Researcher: The target is an HTH LuxR-type domain-containing protein from an Acidobacteriota bacterium, and the binder is a nanobody, numbered sequentially rather than by an antibody scheme.

Target: MQASRQLGHTSVGDGRGPKMGNTSRHIDLTPRERDVVRGVVAGWKNRQMAQEFGLTEQAVKNVLSNVYHKCHVRNRLELAMFAMRHHLVPD

Starting nanobody: DVQLVESGGGLVQAGGSLRLSCAASGFTISSSNMYWGRQAPGKGREWVSGILSDGGEKAYASSVKGRFTISRDNAKNTLYLQMNNLKPEDTALYYCVKISLSVDSRYGSGTVTAYWGQGTQVTVSS

Where is the site?

Modeller: It is largely helical, spanning target residues around R38 to F53 and L77 to M84. All structures and binding outcomes here are computed predictions, not measurements. Each step is compared with the template, the best design so far.

Researcher: Compare I99→V/L101→V/S109→D, all in CDR3, with the template: which binds more tightly?

Modeller: The template is predicted to. The valines keep their target partners, V41 and M84 for position 99, R38 and W44 for 101, while the aspartate only grazes the surface. Shorter side chains may fill the space less well, but the pose shifts and no single change can be blamed.

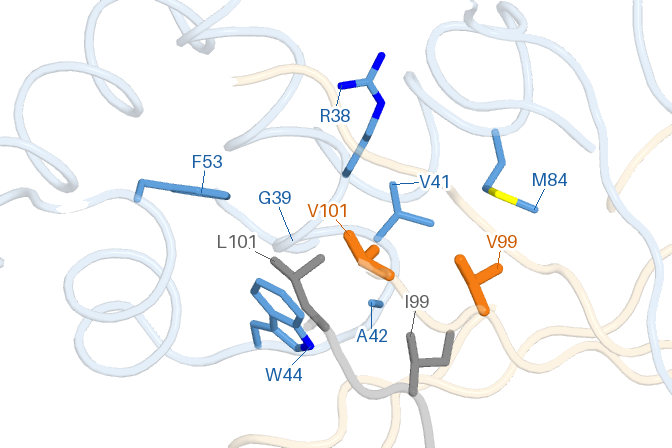
I99→V and L101→V, old side chains gray and new orange, with target residues including R38, V41, W44 and M84 in blue. Only one of the repeated predictions is pictured each time, with dashes for its possible hydrogen bonds; only those that persist from model to model count as bonds in the text.

Researcher: Does G50→W/E57→Q/A59→W in CDR2 bind less or more avidly?

Modeller: About equally in the prediction, so the template stays. W50 gains packing against the target's A80, M81 and M84, but positions 57 and 59 stop packing against its L77. Gains and losses may cancel.

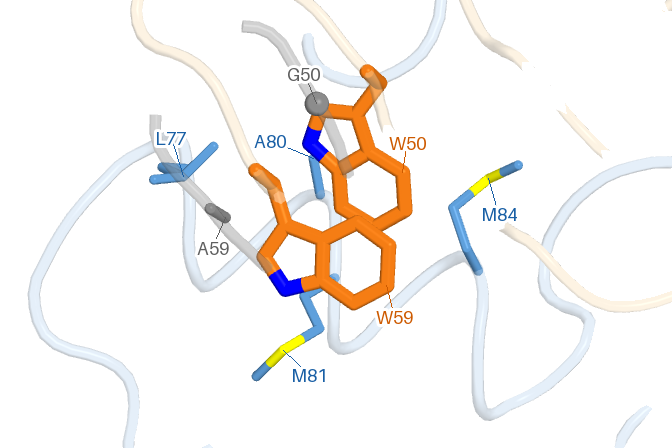
G50→W and A59→W with target L77, A80, M81 and M84.

Researcher: Does M34→L/R106→G/G108→R, spanning CDR1 and CDR3, strengthen the hold?

Modeller: No, predicted binding stays roughly level, and none is kept. Positions 34 and 106 have no stable contact before or after, and R108 merely brushes target D35, as the glycine does.

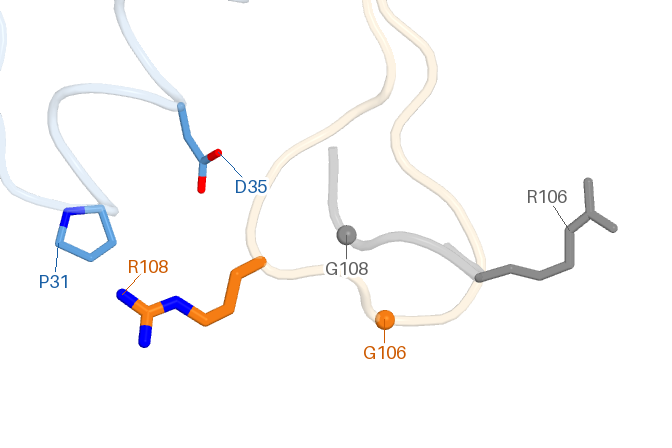
G108→R and R106→G with target P31 and D35.

Researcher: Does S31→L in CDR1 lose or gain affinity?

Modeller: Neither, as modelled, so serine stays. Its faint touch on target G43 disappears, and a salt bridge between binder D54 and target K45 appears without evident benefit.

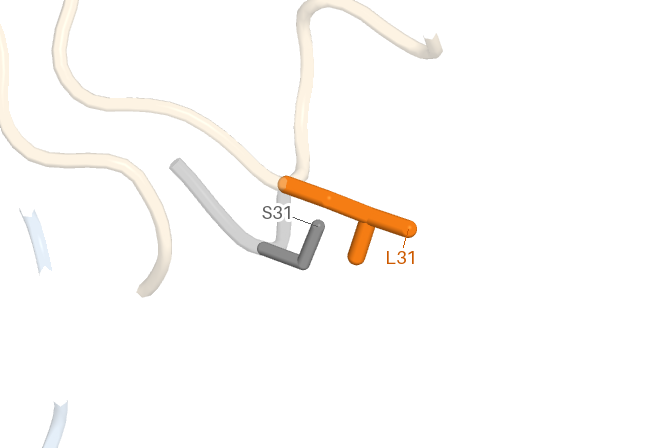
S31→L, with no target residue near enough to draw.

Researcher: What follows from Y35→N in CDR1?

Modeller: Decline, by prediction. The tyrosine hydrogen-bonds to the backbone of target V41 and lies against M81 and M84. Asparagine gives up all of that, meeting target L88 in a shifted pose. It is probably too short to do the same job.

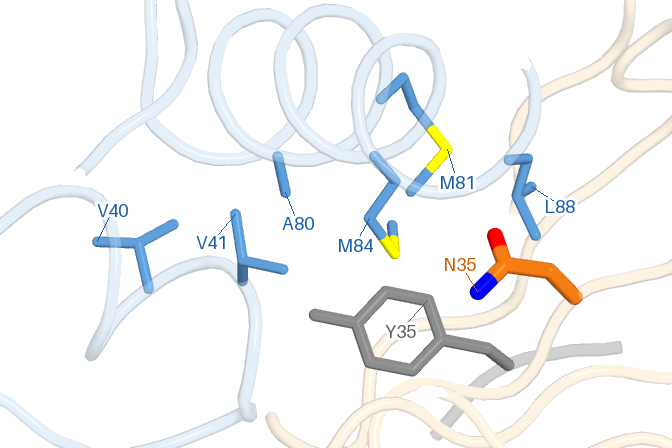
Y35→N with target V41, M81, M84 and L88.

Researcher: After G108→H in CDR3, how well does the nanobody bind?

Modeller: It is expected to bind better, and H108 enters the template. Where glycine only skims target D35, histidine rests against target F53 and hydrogen-bonds to its backbone. A ring carrying polar nitrogens plausibly suits both tasks.

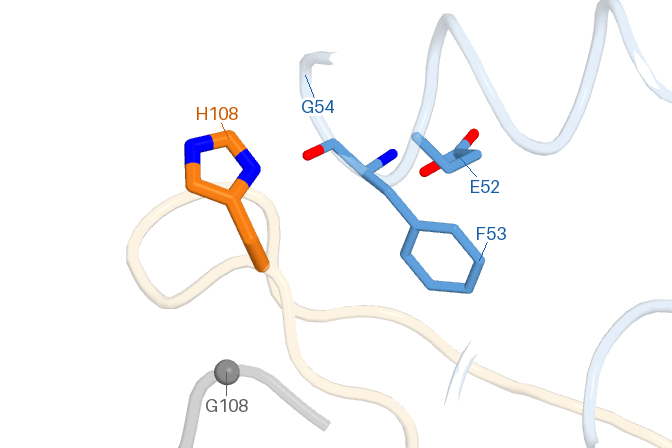
G108→H with target E52, F53 and G54.

Researcher: Which binds more tightly, Y35→S or this template?

Modeller: The template, in the prediction. Serine loses the tyrosine's hydrogen bond and methionine packing, and hardly reaches target L88. The pose moves, and new contacts, including a salt bridge from binder D54 to target R76, apparently do not compensate.

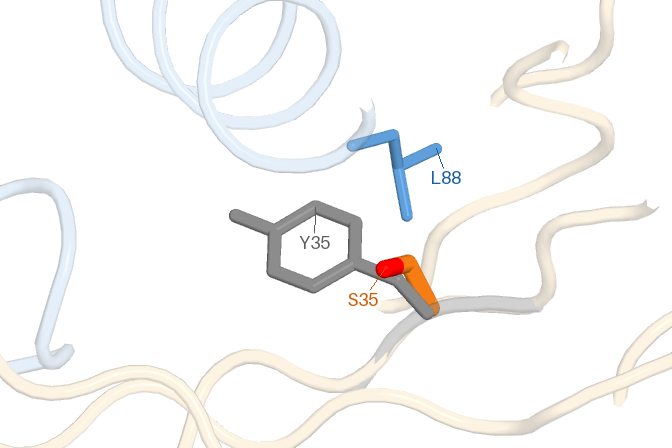
Y35→S with target L88, the old binder overlaid on the new pose.

Researcher: Does E57→L in CDR2 bind less or more avidly?

Modeller: More avidly, as computed, and it is carried forward. Glutamate scarcely meets target L77 in this template, whereas leucine settles against both L77 and N75. A nonpolar side chain likely makes a better neighbour for the target's leucine, though the pose also shifts and some contacts elsewhere are lost.

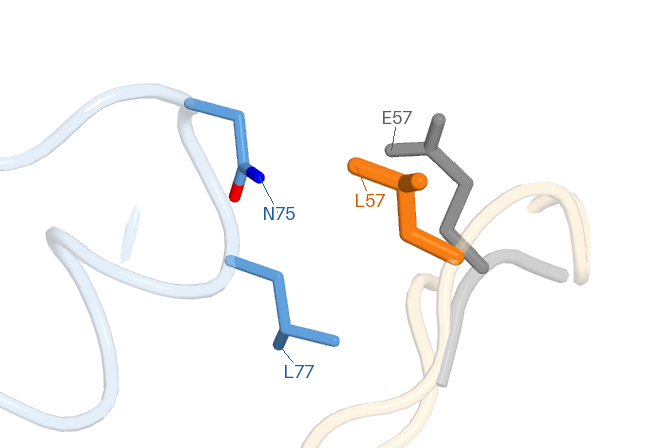
E57→L with target N75 and L77, the old binder overlaid on the new pose.

Researcher: Does N33→M in CDR1 strengthen the hold?

Modeller: No, predicted binding weakens. Methionine keeps contact with target G43 and reaches L77, but cannot replace the asparagine's hydrogen bond to the V40 backbone. Binder S53 also loses its bond to G43. This stretch of target backbone seems to want a polar partner.

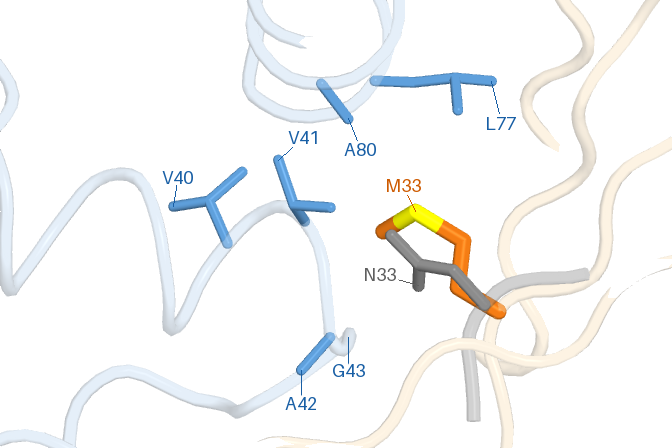
N33→M with target V40, G43 and L77.

Researcher: Does Y35→F lose or gain affinity?

Modeller: It loses a great deal of predicted affinity. Removing just the hydroxyl eliminates the bond to target V41, and of the packing against A80, M81 and M84, only M81 remains. The hydroxyl may both anchor and position the ring.

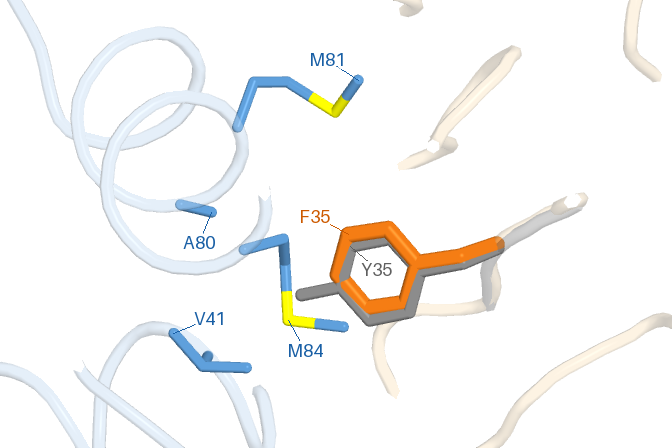
Y35→F with target V41, A80, M81 and M84, the old binder overlaid on the new pose.

Researcher: Briefly, what is the consequence of I51→M in CDR2?

Modeller: A predicted decline. Either residue only grazes target L77, so direct contacts do not explain it. The effect may be indirect, since the pose shifts and binder S53 loses its hydrogen bond to target G43.

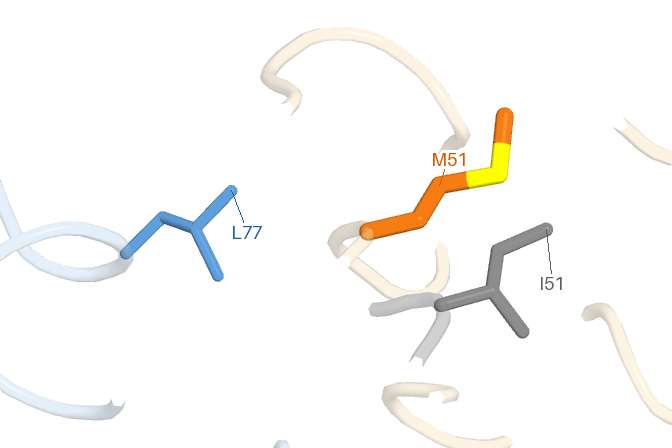
I51→M with target L77.

Researcher: How well does it bind after L52→Q, also in CDR2?

Modeller: Probably better, the prediction says, and Q52 joins the template. Leucine's packing against target R76 and L77 fades to a light touch. The benefit may come from the shifted pose, where binder D54 forms a salt bridge with target K45 and binder V103 meets target E52.

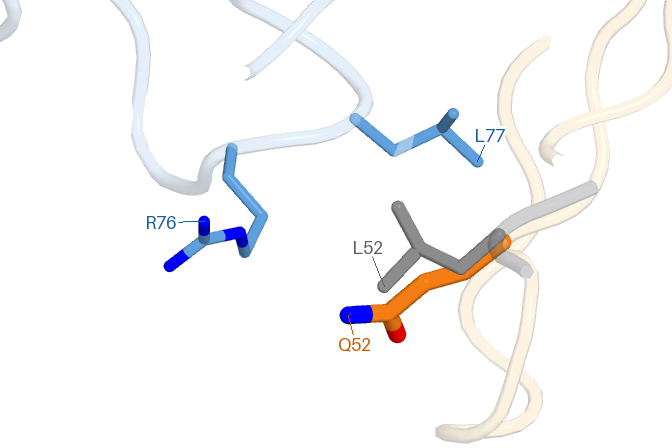
L52→Q with target R76 and L77.

Researcher: Compare Y35→G with the template: which holds tighter?

Modeller: The template, by a wide predicted margin. Glycine has no side chain to bond with target V41 or lie against A80, M81 and M84. The variant cannot be placed reliably, so its contacts are unknown.

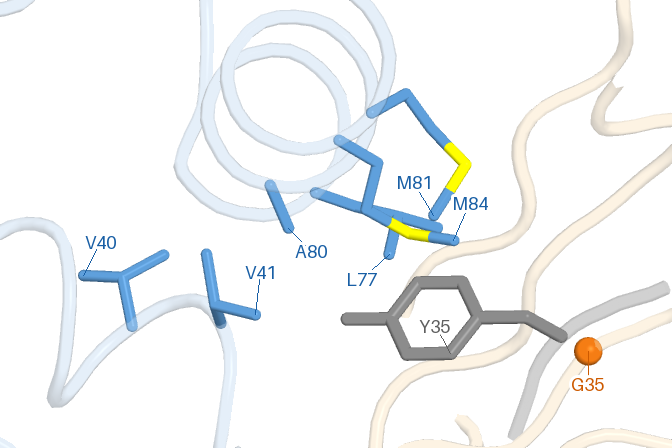
Y35→G with target V41, A80, M81 and M84.

Researcher: Does Q52→D/S53→P/H108→R, across CDR2 and CDR3, bind less or more avidly?

Modeller: More avidly, as modelled, and all three are kept. H108 has no lasting contact by now, while arginine hydrogen-bonds to the backbone of target Q51 and E52 and lies against F53 and G54. Its long, positive side chain may suit the carbonyls at this helix end. D52 hardly touches the target, P53 gives up serine's bond to target G43, and binder N33 gains one to target V41. Credit cannot be divided among the changes.

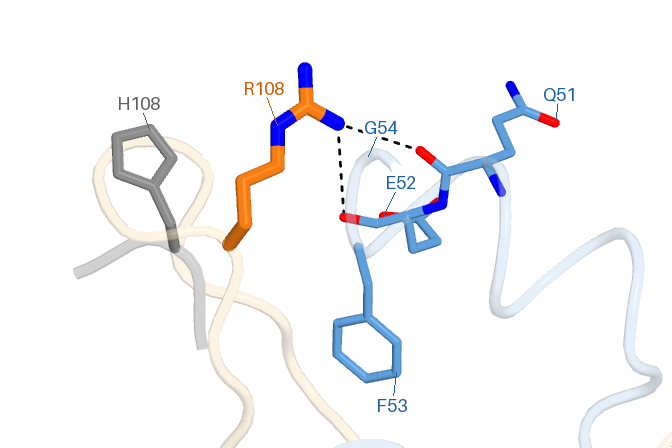
H108→R with target Q51, E52, F53 and G54.

Researcher: Does Y35→M strengthen the hold?

Modeller: No, predicted binding becomes far weaker. Methionine still covers target A80, M81 and M84 but lacks the bond to V41, and binder G110 loses its backbone bond to target D35. Nonpolar packing alone appears insufficient here.

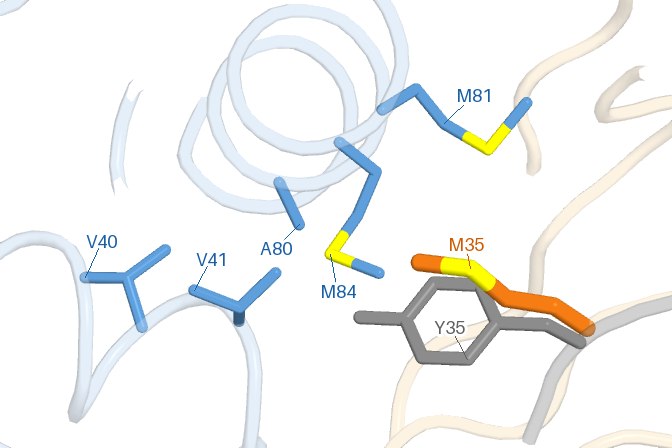
Y35→M with target V41, A80, M81 and M84.

Researcher: Does V103→M in CDR3 lose or gain affinity?

Modeller: Neither is predicted, so valine stays. Methionine retains target W44 and F53 but not E52. Binder R108 loses its bond to target Q51 and its packing against F53, and binder G110 loses its bond to target D35, suggesting these contacts are not essential.

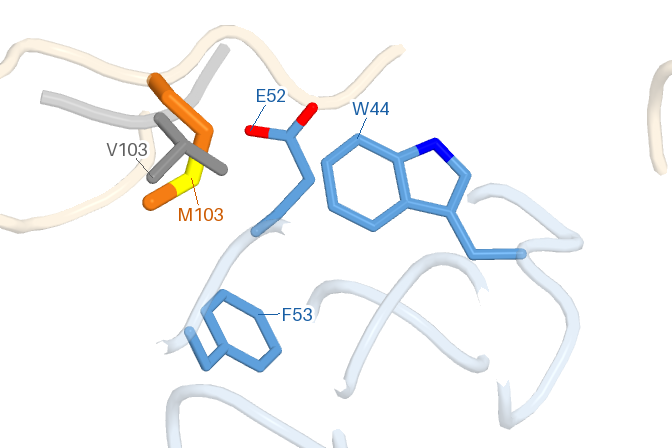
V103→M with target W44, E52 and F53.

Researcher: Which design is best overall?

Modeller: The one carrying L52→D/S53→P/E57→L/G108→R. It is predicted to bind far better than the start, with a confidently modelled interface.

Its sequence: DVQLVESGGGLVQAGGSLRLSCAASGFTISSSNMYWGRQAPGKGREWVSGIDPDGGLKAYASSVKGRFTISRDNAKNTLYLQMNNLKPEDTALYYCVKISLSVDSRYRSGTVTAYWGQGTQVTVSS

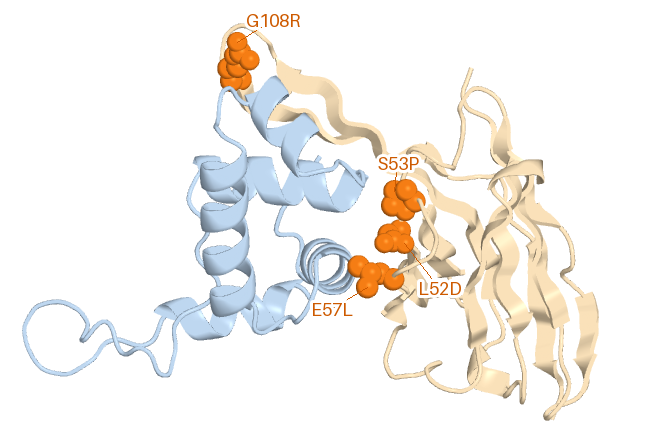
The whole final complex, target pale blue and binder pale orange, with side chains that differ from the start as orange spheres.

Researcher: What does this target want from a binder?

Modeller: The predictions favor hydrogen bonds to its backbone, surrounded by nonpolar packing. Tyrosine at binder position 35 supplies both, bonding to target V41 and covering A80, M81 and M84. Asparagine at 33 adds bonds to target V40 and V41.

They also favor leucine at 57, beside target L77, and a side chain at 108 that can bond to the backbone near target F53. Arginine does so in the final design, though it brings no gain in an earlier combination. Binder I99, L101 and V103 provide nonpolar contact around target V41, W44 and F53, with methionine tolerated at 103, while position 52 can be polar.

The predictions argue against replacing Y35, even with phenylalanine, putting methionine at 33 or 51, or shortening I99 and L101 together with S109→D.